Designing a minibinder against an archaeal molybdopterin synthase sulfur carrier subunit

This site poses a problem of mixed chemistry: nonpolar side chains on exposed strands lie beside arginines, acidic residues and loop backbone, so a binder has to cover a greasy surface while satisfying its polar rim. The target is the molybdopterin synthase sulfur carrier subunit from unclassified Candidatus Bathyarchaeota, and the binder is a helical protein of 88 residues. All structures and binding effects here are predicted by computation, not measured in a laboratory.

Target sequence: MVTMKITVRVFGDISAIIGRRHEVELAEGATITTIVAKIGQKTGQRQGYLGEFHVGGKDLAILVNGKSIDMMDGTQTKLKDGDEVVVMQPTAGG

Starting binder: SKEEEEFRKEFKMLKSLAKKLARKILKIIKNGEKFSDDIVEELKDFIDLAQMLINNAEEDGLEEFEKKFKRLKKRAKELLSIVEEEKQ

In silico complex, binder last:
């Protein structure tokens, strides 16, 4: 089975909750949705917690190798071995 | 354009992150606390992010945003220098 190693760096207030850096192993074909779910699970958060920060619940900016996923396939953007994912949370209102 | 809108959002986020880092550093100084390796790593991570955005703005030919990201990177490097000097 082929796996990929993805580095994730997290910026903003959410980093205090889920951690600033993660190295994640994923099966080939994994997407941004996959890695968001995996990080939430790894950090001891309730299943789906980080998923609530995705497009449907909270505003996040997500970059793959410095490029926004909004310029790609959004949360369905496929990852490759060695990709670097950046997750940025905007400042919460107030 | 869609590229400009995306860079505009990224600049707002990066600027907000920079402000929070600066306030965090000032609070550490005000409280008389020692700078940890964590704040150094946080600054280095911010600088790396700014560089990624500089490169992408340059690639897309958006000189206005390239300059804006460079300014934020420069400020972060100045903060890092202060933090590293204080740790010695």
């Amino acid at each position: 089975m082929v796996t990929m190693k993805i580095t994730v760096r997290v910026f903003g207030d959410i980093s205090a909750i889920i951690g600033r850096r993660h190295e994640v192993e994923l099966a080939e074909g994994a997407t941004i949705t996959t890695i968001v779910a995996k990080i939430g699970q790894k950090t001891g958060q309730r299943q789906g917690y980080l998923g609530e920060f995705h497009v449907g619940g909270k505003d996040l900016a997500i970059l793959v190798n410095g490029k926004s996923i909004d310029m790609m396939d959004g949360t369905q953007t496929k990852l490759k071995d060695g990709d670097e994912v950046v997750v940025m949370q905007p400042t919460a209102g107030g | 354009s869609k590229e400009e809108e995306e860079f505009r959002k990224e600049f707002k986020m990066l600027k907000s992150l920079a402000k929070k880092l600066a306030r965090k550093i000032l609070k550490i100084i005000k409280n008389g606390e020692k700078f940890s390796d964590d704040i150094v790593e946080e600054l280095k991570d911010f600088i790396d992010l700014a560089q990624m955005l500089i490169n992408n703005a340059e690639e897309d030919g958006l000189e206005e945003f390239e300059k804006k990201f460079k300014r934020l990177k420069k400020r972060a490097k100045e903060l890092l220098s202060i933090v590293e000097e204080e740790k010695q």

The binder's first two helices form the interface. Mutations always refer to the binder, and each round modifies the current lead, initially the starting design.

Round 1 tries D38E+D45A in helix 2. D38 forms a salt bridge with target R20, while D45 bridges target R9, R20 and R21 and rests against F11. Predicted binding is far weaker, and no reliable complex emerges. Removing the carboxylate that serves this arginine cluster is a likely cause, though the longer side chain at 38 may contribute.

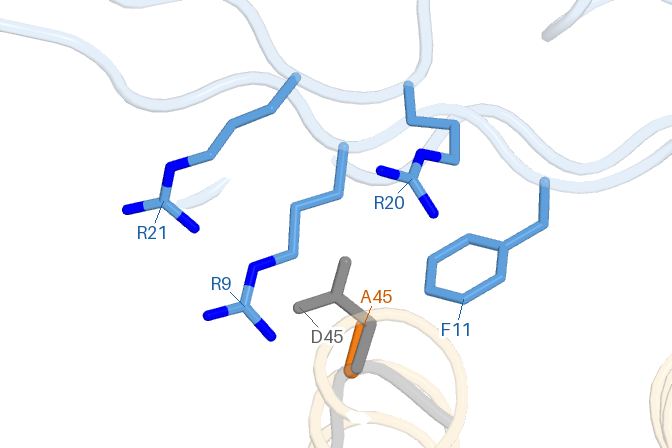
D45A with target R9, F11, R20 and R21, showing the old side chain in gray, the new one in orange and target residues in blue. These views use one predicted model apiece and draw its polar contacts as dashes; the text counts only contacts that most of the models share.

Round 2 combines D38Q+L49V, changing that partner of target R20 and a helix 2 leucine lying on target F11, V86 and M88. The design ranks lower. Q38 touches R20 without a salt bridge, and the shorter V49 no longer reaches M88. Either loss could explain the decline.

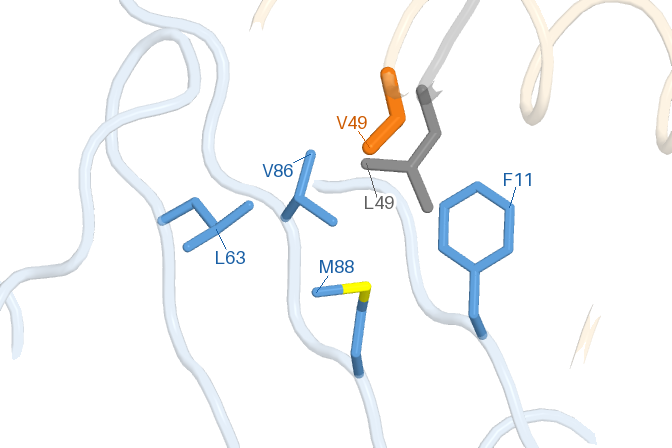
L49V with target F11, L63, V86 and M88.

Round 3 introduces S16G+L17R+G61D. In helix 1, S16 hydrogen-bonds to target T91 and L17 contacts target F11 and M88; G61, in a loop, has no lasting contact. The combination is predicted to be strongly deleterious, leaving the binding mode uncertain. Glycine may loosen the helix, and arginine brings charge to a nonpolar patch.

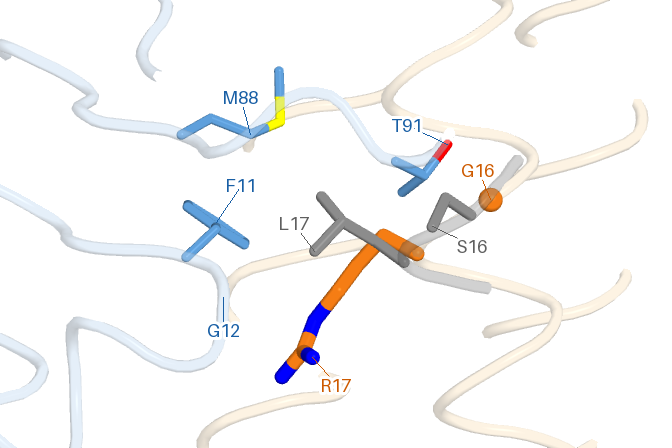
L17R and S16G with target F11, G12, M88 and T91.

Round 4 tests N56Q+K67R. N56, in helix 2, hydrogen-bonds to the backbone of target G66, while the binder's K67, in helix 3, makes no regular contact. This design is predicted to bind more tightly and becomes the current lead. Q56 trades the hydrogen bond for packing against target G66 and K67, binder M52 gains target V86, and R67 stays out of the interface. Better packing may account for the gain.

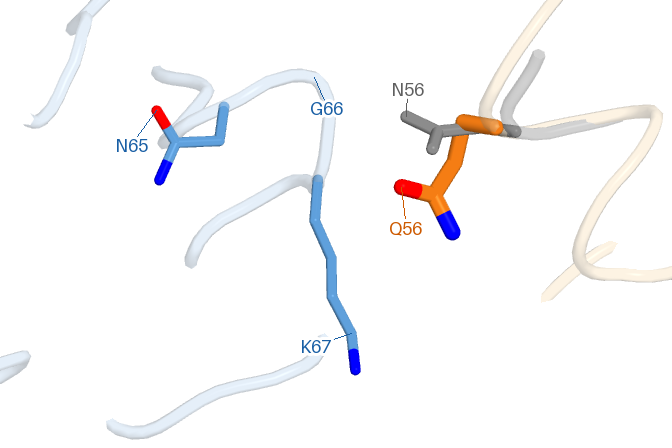
N56Q with target N65, G66 and K67.

Round 5 makes K19E+D38R+E41Y. K19 grazes target G94, D38 pairs with target R20, and E41 brushes that same arginine. The variant ranks much lower. E19 has no persistent contact and Y41 remains marginal, but R38 puts a positive charge beside R20, suggesting that repulsion has replaced attraction.

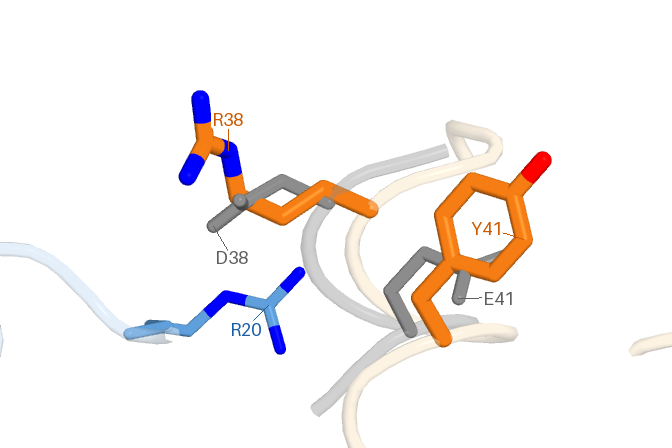
D38R and E41Y with target R20.

Round 6 applies K2Y+E42R+D48N. K2 leans on target M71, E42 lightly touches target R20, and D48 forms a salt bridge with target R9. Predicted binding is much weaker, with no dependable placement of the binder. Removing two acids and adding an arginine plausibly makes helix 2 a poorer match for the target's basic patch.

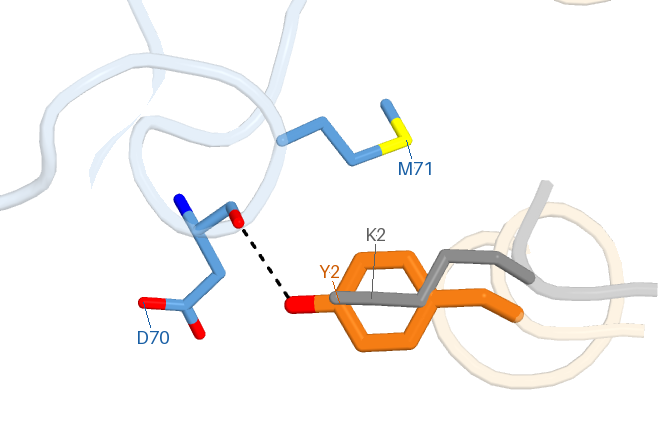
K2Y with target D70 and M71.

Round 7 examines E6P+L17A+D38K. E6 hydrogen-bonds to target S68 and contacts M71, close to the like-charged D70; L17 lies on target F11, and D38 pairs with target R20. The design ranks far lower, and its docking is uncertain. Each mutation is suspect: proline disrupts helices, alanine covers less surface, and lysine would repel arginine.

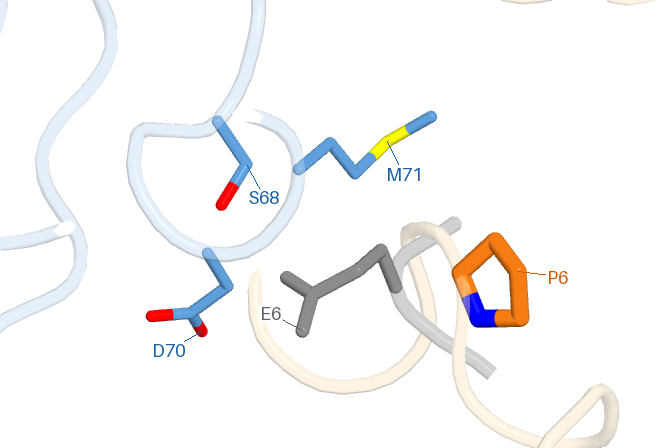
E6P with target S68, D70 and M71.

Round 8 brings together E3M+R23T+M52K. E3 touches target M71, R23 has no stable contact, and M52 packs against target E84 and V86. The result is predicted to bind more weakly. M3 keeps M71 and T23 stays clear. K52 forms a salt bridge with E84 but gives up V86, and binder D48 now lies near the like-charged E84. The ion pair may not repay the lost nonpolar contact.

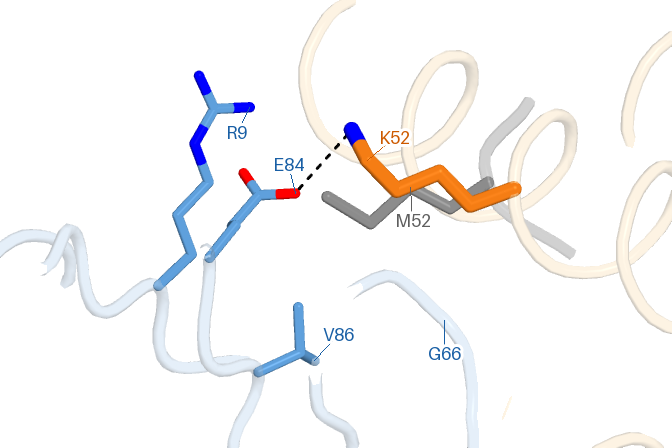
M52K with target R9, G66, E84 and V86.

Round 9 tries E6I+E10P+E41T. E6 supplies the hydrogen bond to target S68, E10 skims target L63, S68 and M88, and E41 skims target R20. Together they are predicted to be deleterious. I6 packs against target D70 and M71 without the hydrogen bond, P10 only grazes M88, and T41 loses contact. Binder E3 also loses target M71, and D45 its bridge to R20, perhaps because proline distorts helix 1 and shifts the fit.

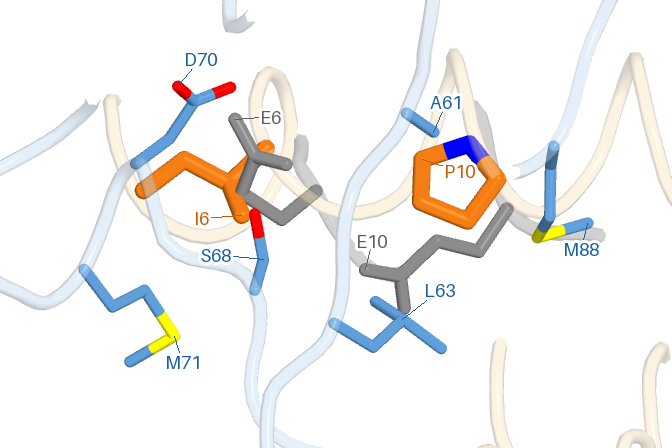
E6I and E10P with target A61, L63, S68, D70, M71 and M88.

Round 10 tests K2W+L17T+L49M. K2 contacts target M71, and both leucines meet target F11, with L49 also covering V86 and M88. Predicted binding is far weaker, and the model finds no convincing arrangement. A small polar threonine and a flexible methionine may cover the nonpolar patch poorly.

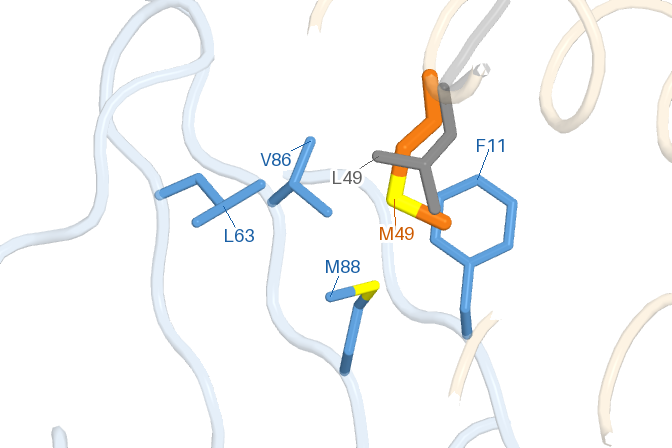
L49M with target F11, L63, V86 and M88.

Round 11 makes S16I+D45E+Q56N. S16 hydrogen-bonds to target T91 and the G94 backbone, D45 engages the target's arginine cluster, and Q56 lies along target G66 and K67. The set is predicted to be neutral and is not carried forward. I16 packs on target P90, E45 keeps target R9 and R21 but loses R20, and N56 hydrogen-bonds to the target's N65 backbone. These positions seem to allow alternatives, although gains and losses may cancel.

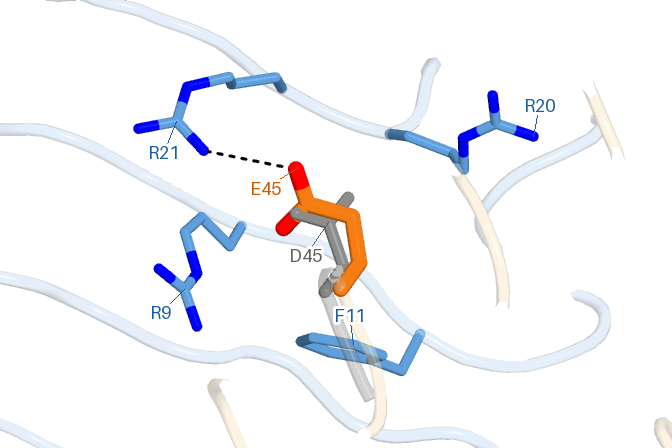
D45E with target R9, F11, R20 and R21.

Round 12 introduces E3W+M13V+E41T. E3 touches target M71, M13 in helix 1 spans target A61, M88 and P90, and E41 brushes target R20. The design ranks much lower. W3 and T41 keep similar contacts, but V13 misses A61 and binder D45 loses its bridge to R20. Valine is probably too short here, and it suits a helix less well.

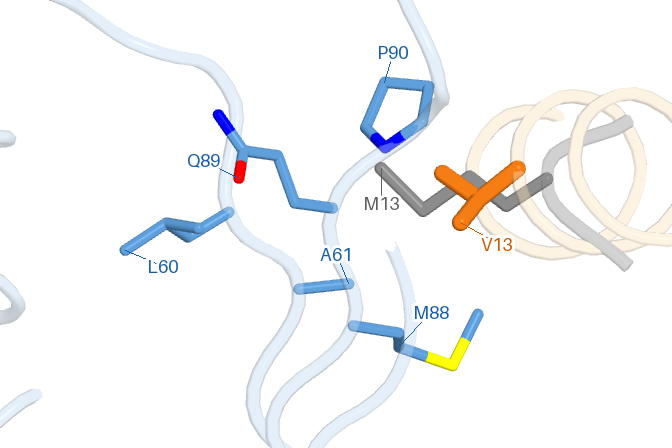
M13V with target L60, A61, M88, Q89 and P90.

Round 13 combines E6I+L49V+M52L. E6 bonds to target S68, L49 covers target F11, V86 and M88, and M52 contacts target E84 and V86. Predicted binding is weaker. I6 lacks the hydrogen bond, V49 again misses M88, and L52 only skims target N65, G66 and E84. Although binder L53 picks up target L63, the branched replacements appear to lack reach.

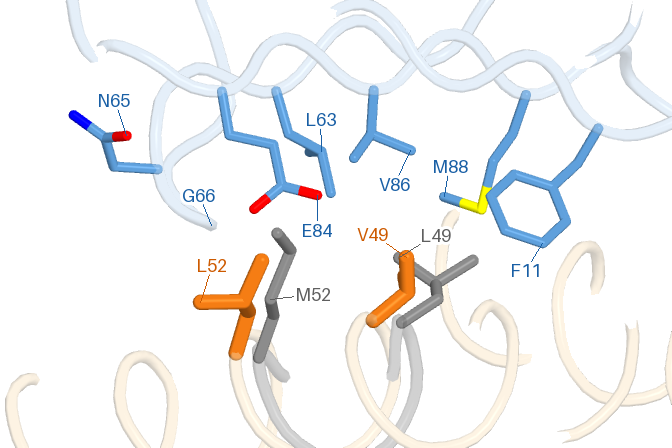
L49V and M52L with target F11, L63, N65, G66, E84, V86 and M88.

Round 14 applies K9R+I28G+E41D. K9, in helix 1, forms a salt bridge with target D70, I28 has no regular contact, and E41 grazes target R20. The design ranks higher and becomes the current lead. Binder R9 keeps the bridge, hydrogen-bonds to the target's G57 backbone and packs on A61, while binder L14 gains target M88 and K20 loses T91. G28 makes no contact and D41 stays marginal, so arginine's reach and extra hydrogen-bond donors are the likeliest explanation.

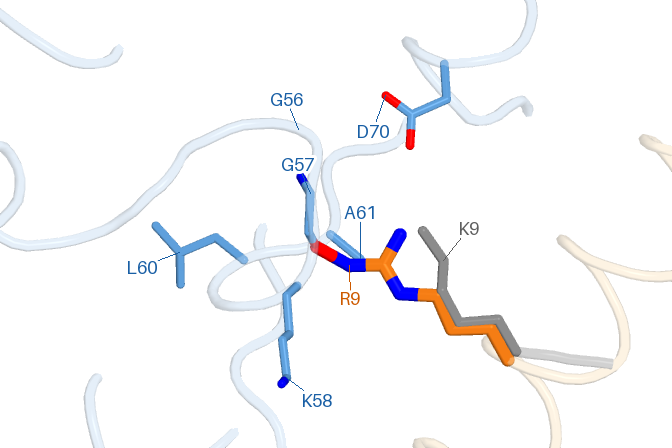
K9R with target G56, G57, K58, L60, A61 and D70.

Round 15 examines R9A+R23P+L49M. Binder R9 engages target G57, A61 and D70, R23 has no lasting contact, and L49 sits on target F11, V86 and M88. The variant is predicted to bind far more weakly, with no trustworthy pose. Losing arginine's contacts, placing proline within helix 1 and reshaping position 49 could each contribute.

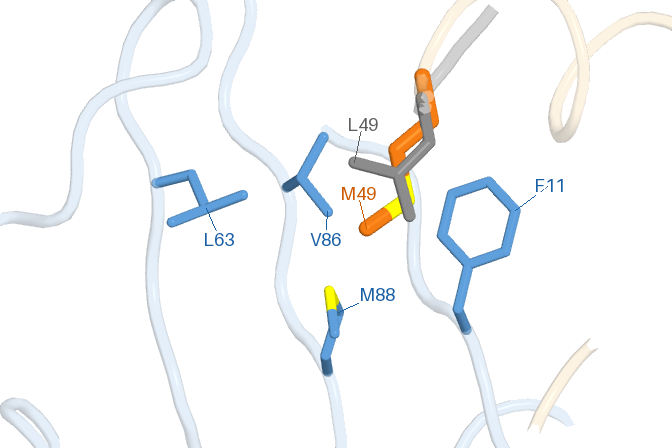
L49M with target F11, L63, V86 and M88.

Round 16 tries L17Y+I25V+D48H. L17 contacts target F11, I25 makes no steady contact, and D48 pairs with target R9. The combination is predicted to be beneficial and becomes the current lead. Y17 covers target F11, G12 and T91 and hydrogen-bonds to the Q89 backbone. H48 packs against target R9 and E84, hydrogen-bonding to the latter, while V25 stays clear. Both rings probably help by joining broader packing to a polar bond, though neither is tested alone.

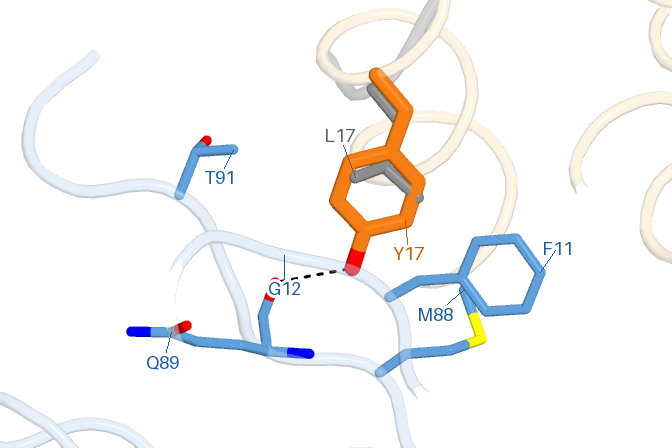
L17Y with target F11, G12, M88, Q89 and T91.

This design is the best overall, carrying K9R+L17Y+I25V+I28G+E41D+D48H+N56Q+K67R. It ranks far higher than the start, and its interface is predicted with confidence.

Final binder: SKEEEEFRREFKMLKSYAKKLARKVLKGIKNGEKFSDDIVDELKDFIHLAQMLINQAEEDGLEEFERKFKRLKKRAKELLSIVEEEKQ

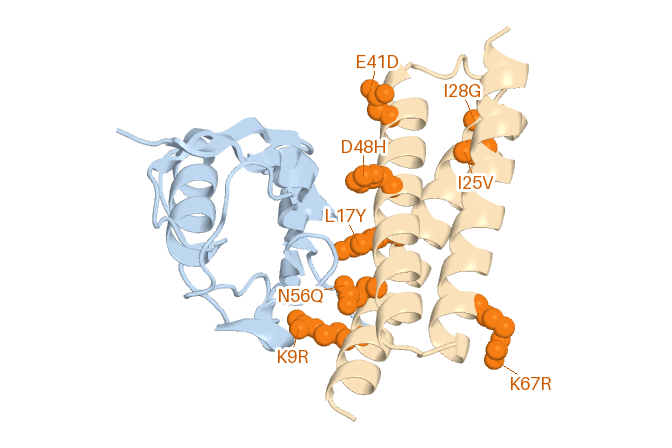
The whole final complex, with the target in pale blue, the binder in pale orange and side chains that differ from the start as orange spheres.

Although every round changes several residues at once, the predictions favor a recognizable pattern. Binder M13, L49 and M52 supply nonpolar side chains of suitable reach over target A61, F11, V86 and M88, with tyrosine at 17 extending the cover. Aspartate at 38 and an acid at 45 answer the target's arginines, and histidine at 48 fits between target R9 and E84. Along the rim, binder E6 bonds to target S68, Q56 lies against the G66 loop, and arginine at 9 bonds to loop backbone, at target D59 and L60 in the final model, where its D70 bridge is absent. The predictions disfavor positive charge facing target R20, shortened or charged side chains on the nonpolar patch, methionine at 49, and proline within helix 1.